Target, an HPt domain-containing protein from Arthrobacter (possibly one domain of it): MCGRPIDGQEGGSNMPKVAPLVSLEALRRLAAELEDEETCRTFVGSFIGTWDERQARLRQAIQASDAKAAMDVVLSVKVSSAMAGAGRLSQLAGNLQVMLLRLGEDIRTSCTMDLFEEIRACGCATMVQLQADYLEPQTGDRGI

Starting binder, a nanobody numbered sequentially along its chain: EVQLVESGGGLVQAGGSLRLSCVASGITFINGARAWYRQPPGNERDWVATILGGFAMYADSVKGRFTVSRDNAKNTLYLQMNSLEPEDTATYYCWDIDDNIWGQGTLVTVSS

The site is helical. It combines the target's nonpolar L30, L34, F43, F47, L75, V79 and M83 with serines, threonines and charged residues such as E33, R54, R57 and D72. All structures and binding effects described here are predicted by computation, and none has been measured. Each mutant changes one binder residue in the parent sequence, which is initially the starting nanobody.

## Mutant 1: L52Y

L52Y, in CDR2, is computed to be strongly unfavorable. The leucine rests against target L30, L34, T39, F43 and M83, whereas the tyrosine mutant has no reliable pose. A long ring tipped with a hydroxyl probably fits this largely nonpolar patch poorly.

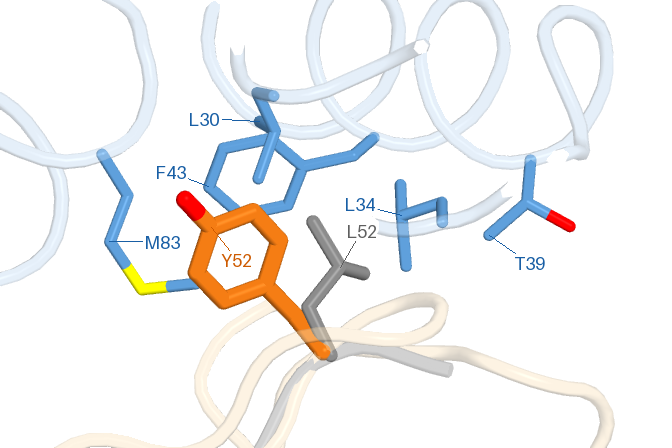
L52Y overlaid on the parent's pose, with the old side chain gray, the new one orange and target L30, L34, T39, F43 and M83 blue. Throughout, dashed lines are the polar contacts of just the one model drawn; a bond that most other predictions lack is treated as absent in the text.

## Mutant 2: G53D

Computation finds G53D highly unfavorable. This CDR2 glycine only grazes target L34 and T39, yet with aspartate the binder cannot be placed confidently. There may be no room for a side chain, or the loop may need glycine's backbone freedom.

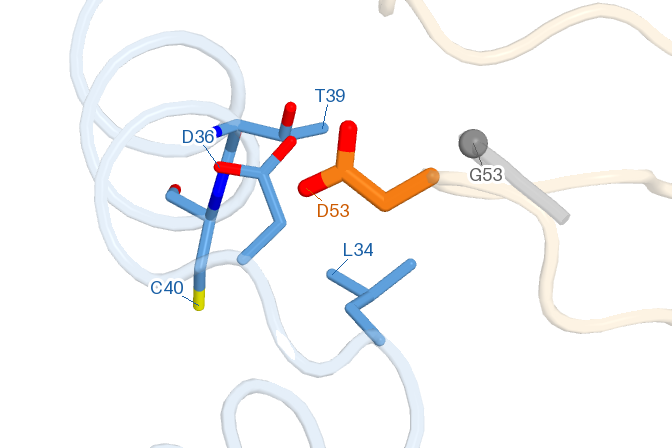
G53D overlaid on the parent's pose near target L34, D36 and T39.

## Mutant 3: N31F

In CDR1, N31F is computed to be very unfavorable. Asparagine forms a hydrogen bond with target T39, which phenylalanine's side chain cannot do. That loss, or the added bulk, may be why no dependable pose emerges.

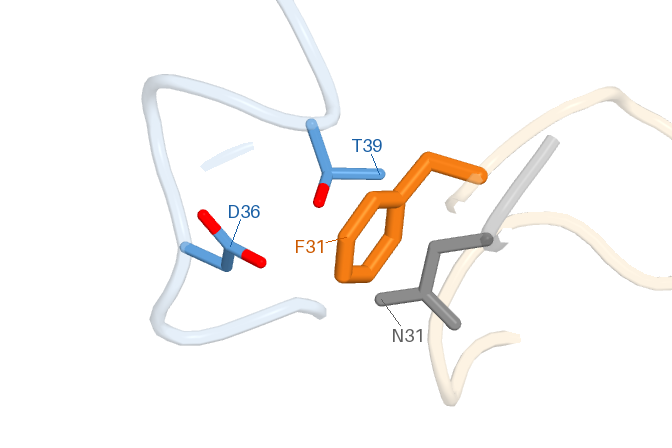
N31F overlaid on the parent's pose beside target D36 and T39.

## Mutant 4: L52S

The predicted effect of L52S is strongly unfavorable, and the pose becomes uncertain. Small, polar serine presumably cannot cover the surface that leucine spans between target L30, L34, F43 and M83.

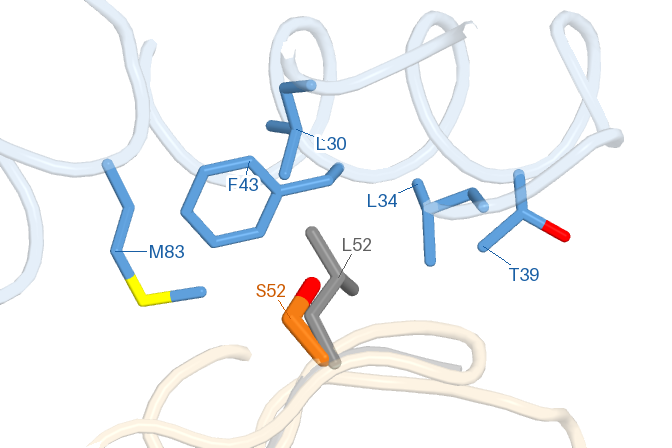
L52S overlaid on the parent's pose among target L30, L34, T39, F43 and M83.

## Mutant 5: G54S

G54S is computed to be about neutral and is not kept. Glycine and serine alike just brush target L34, although the binder's neighboring F55 now packs against it. This CDR2 position appears to tolerate a small side chain.

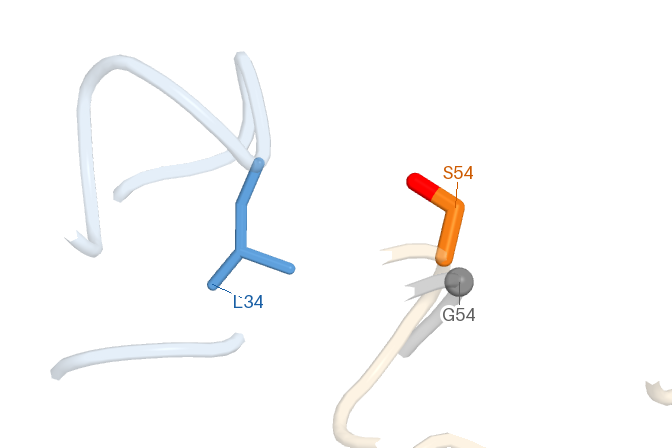
G54S beside target L34.

## Mutant 6: F29N

F29N is computed to be unfavorable. The CDR1 phenylalanine lies against target T39, T42 and F43, and the asparagine mutant has no trustworthy pose. A short amide is probably a poor substitute for the ring's broad nonpolar face.

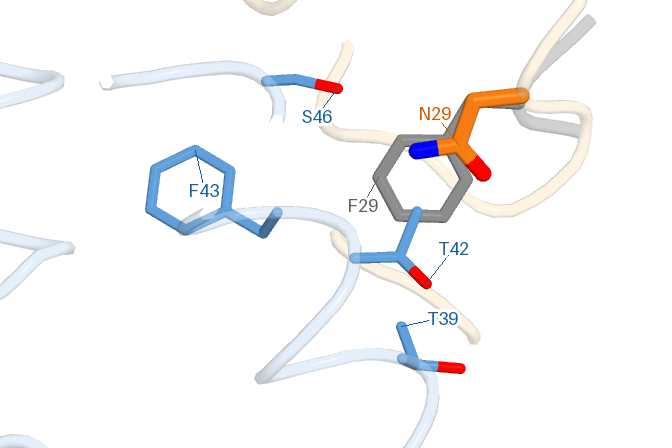
F29N with target T39, T42, F43 and S46.

## Mutant 7: N31H

The computed outcome for N31H is unfavorable, though less so than for N31F. Histidine can form hydrogen bonds, but the pose is again uncertain. Reaching target T39 may depend on the size and geometry of asparagine's amide.

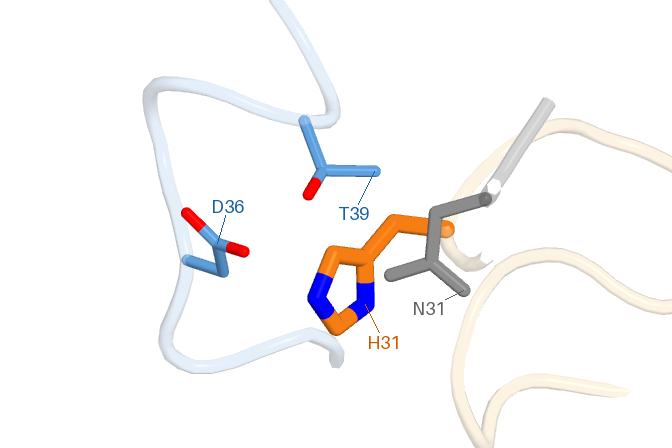
N31H near target D36 and T39.

## Mutant 8: A33P

A33P is computed to be strongly favorable, and this mutant becomes the parent sequence. Alanine at this CDR1 position touches target F43, while proline also reaches M83. Its compact ring plausibly fills more of the nonpolar patch and may stiffen the backbone as well.

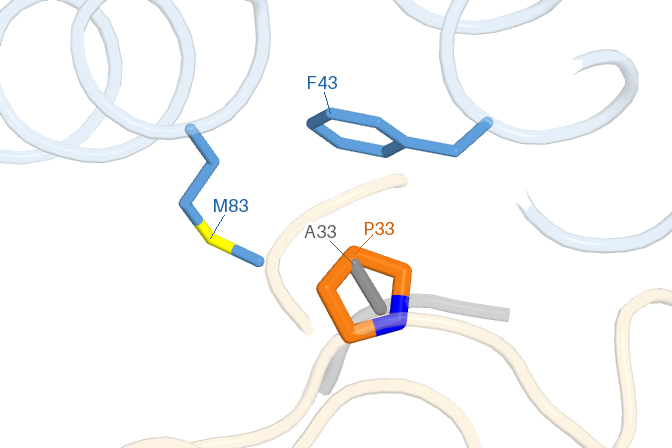
A33P against target F43 and M83.

## Mutant 9: G53V

On the new parent, G53V is predicted to be highly unfavorable. Glycine's faint contact with target L34 gives way to an unreliable pose. Since nonpolar valine fares as poorly as charged aspartate, space or backbone shape seems to matter more here than polarity.

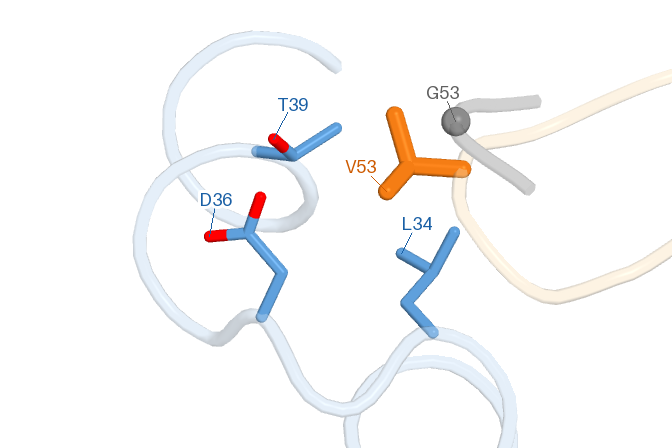
G53V overlaid on the parent's pose near target L34, D36 and T39.

## Mutant 10: F29L

F29L is computed to be very unfavorable, leaving the binder's placement in doubt. Leucine is hydrophobic too, so the packing on target T39, T42 and F43 apparently calls for the size or flatness of the aromatic ring.

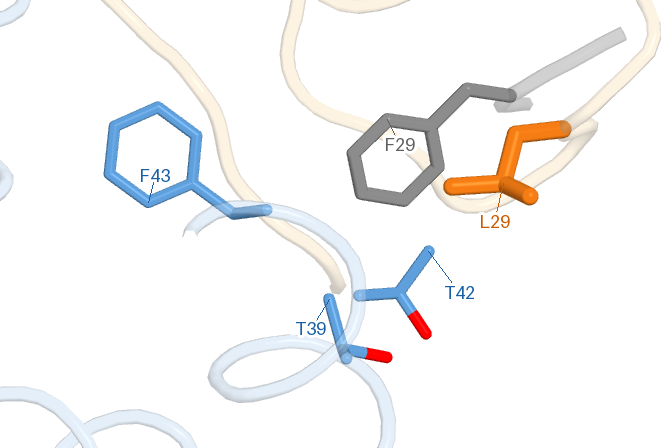
F29L with target T39, T42 and F43.

## Mutant 11: N100R

In CDR3, N100R is computed to be unfavorable. The parent's asparagine now only skims target R57, D72, V73 and S76. Arginine gains a salt bridge to target E53 but sits close to target R54 and R57, and the binder's R45 also comes near target K68. Repulsion between these positive charges likely outweighs the new ion pair.

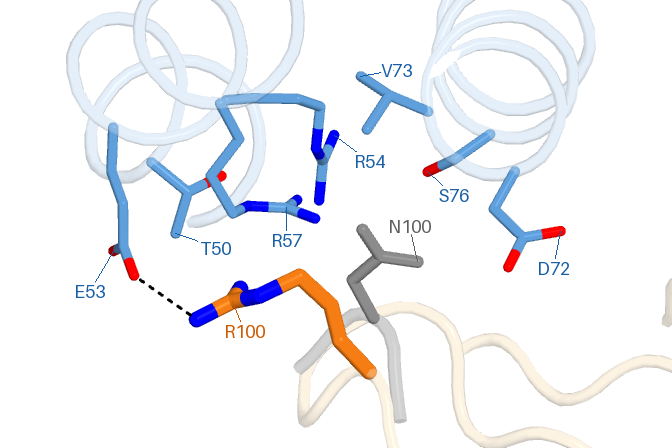
N100R among target E53, R54, R57 and D72.

## Mutant 12: D98F

Computation finds D98F strongly favorable, and it joins A33P in the parent sequence. The CDR3 aspartate makes a hydrogen bond to target S46, whereas phenylalanine packs against target F43, S46, F47, R54 and S80. Filling this partly aromatic surface seems worth more than the hydrogen bond, and may avoid the cost of burying a carboxylate.

Other binder residues gain contacts too. F29 meets target S46, the backbone of I97 forms a hydrogen bond with target S76, and N100 packs on target D72.

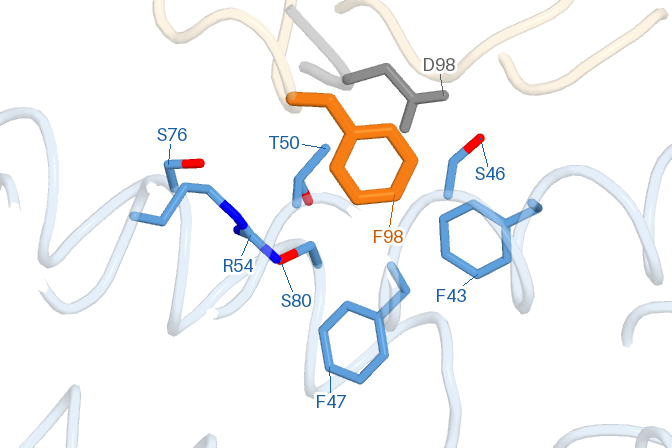
D98F among target F43, S46, F47, R54 and S80.

## Mutant 13: F55I

F55I, in CDR2, is computed to be highly unfavorable. Phenylalanine covers target E33 and L34, but isoleucine retains only L34. The binder also loses F29's packing on target F43 and the hydrogen bonds from N31 to target T39 and from N100 to the target's D72 backbone. Such scattered losses suggest that the ring helps seat the whole nanobody.

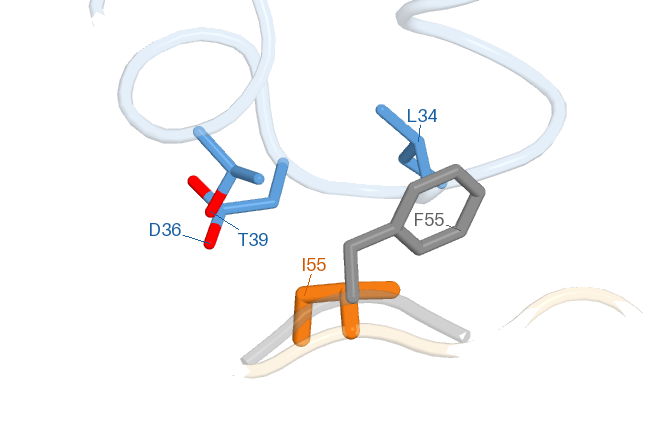
F55I near target L34, D36 and T39, with the parent overlaid on the mutant's pose.

## Mutant 14: F29Q

For F29Q, the prediction is strongly unfavorable. Glutamine exchanges the ring's packing on target T42, F43 and S46 for a hydrogen bond to S46. The binder's N31 loses its bond to target T39, and N100 its contacts with target D72 and S76. A polar link evidently does not replace the aromatic surface.

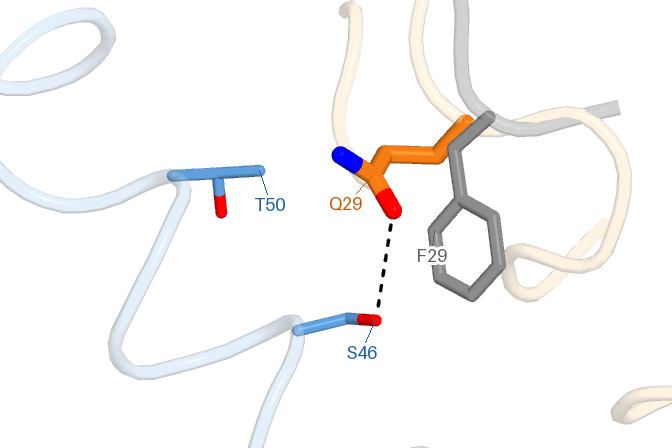
F29Q near target S46 and T50, with the parent overlaid on the mutant's pose.

## Mutant 15: N100A

N100A is computed to be favorable and is carried into the parent sequence. Asparagine packs on target D72 and S76 and bonds to the D72 backbone, while alanine makes only glancing contact. However, the binder gains hydrogen bonds from the D99 backbone to target R57 and from framework W102 to target D72, though W95 loses touch with target V79. A smaller side chain may let its neighbors settle into better positions.

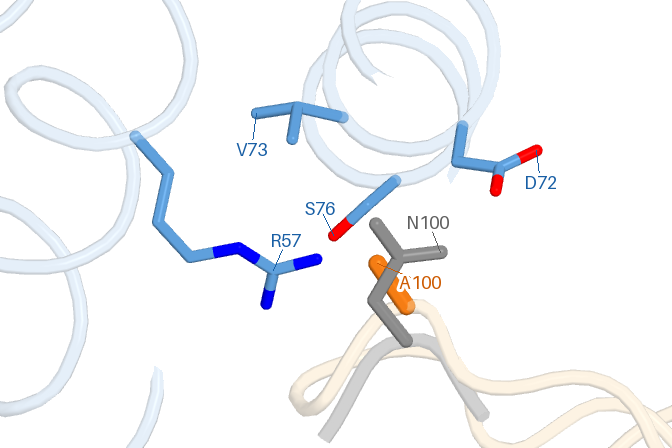
N100A beside target R57, D72, V73 and S76.

## Mutant 16: L52R

L52R is computed to be very unfavorable. Arginine forms a salt bridge with target E33 and still touches L34 and M83, but gives up leucine's packing on L30 and F43. Binder N31, F55 and F98 also lose contacts with target T39, L34 and R54, respectively. As with tyrosine and serine, the likely problem is a poor match to a nonpolar patch.

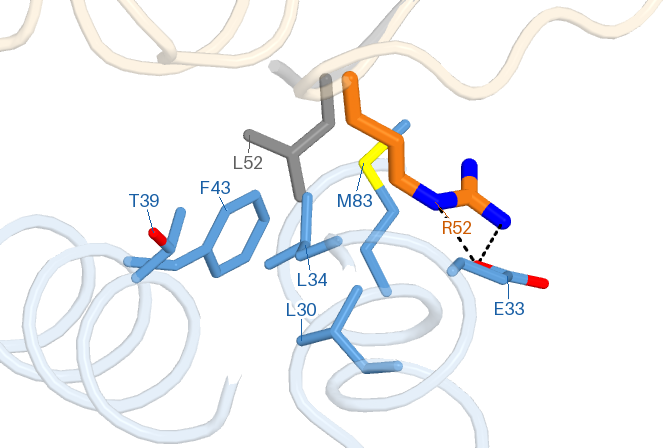
L52R among target L30, E33, L34, F43 and M83.

## Mutant 17: F55Y

F55Y makes essentially no computed difference and is not adopted. Tyrosine preserves the packing on target E33 and L34 and extends it to L30. Set beside F55I, this suggests that the ring matters and the hydroxyl is merely tolerated.

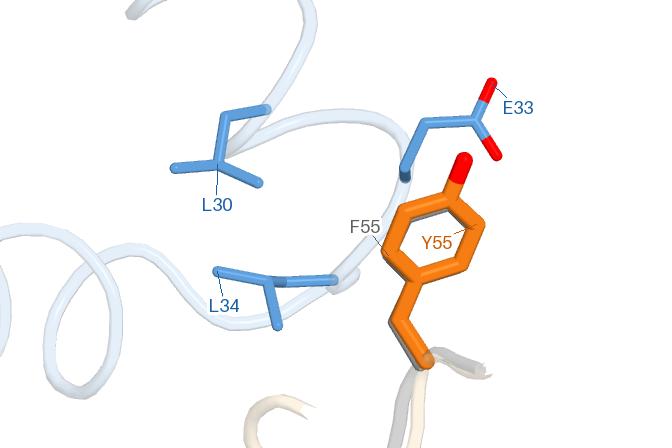
F55Y against target L30, E33 and L34.

## What the target wants from a binder

The best design carries A33P, D98F and N100A. It is computed to be far more favorable than the starting nanobody, with a confidently predicted interface.

Final sequence: EVQLVESGGGLVQAGGSLRLSCVASGITFINGPRAWYRQPPGNERDWVATILGGFAMYADSVKGRFTVSRDNAKNTLYLQMNSLEPEDTATYYCWDIFDAIWGQGTLVTVSS

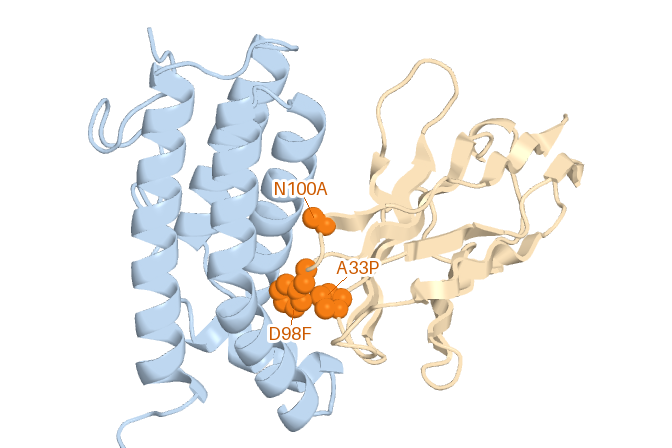
The final complex, with the target pale blue, the binder pale orange and the side chains from A33P, D98F and N100A as orange spheres.

The predictions favor well-fitted nonpolar side chains around target F43: phenylalanine at binder positions 29 and 98, proline at 33 and leucine at 52. They also favor an aromatic ring at binder position 55, over target E33 and L34, and asparagine at 31 to bond with target T39.

Elsewhere, modelled binding is best with glycine at binder position 53 and alanine at 100, while 54 accepts glycine or serine. Binder Y37, W95, I97, D99 and W102 complete the interface along target R57, D72 and the helix from L75 to S80, but were not varied.

The predictions discourage replacing the ring at 29 or 55 with a nonaromatic side chain, enlarging 31 or 53, and placing positive charge near target R54 and R57. They also weigh against giving up nonpolar packing for an isolated salt bridge or hydrogen bond.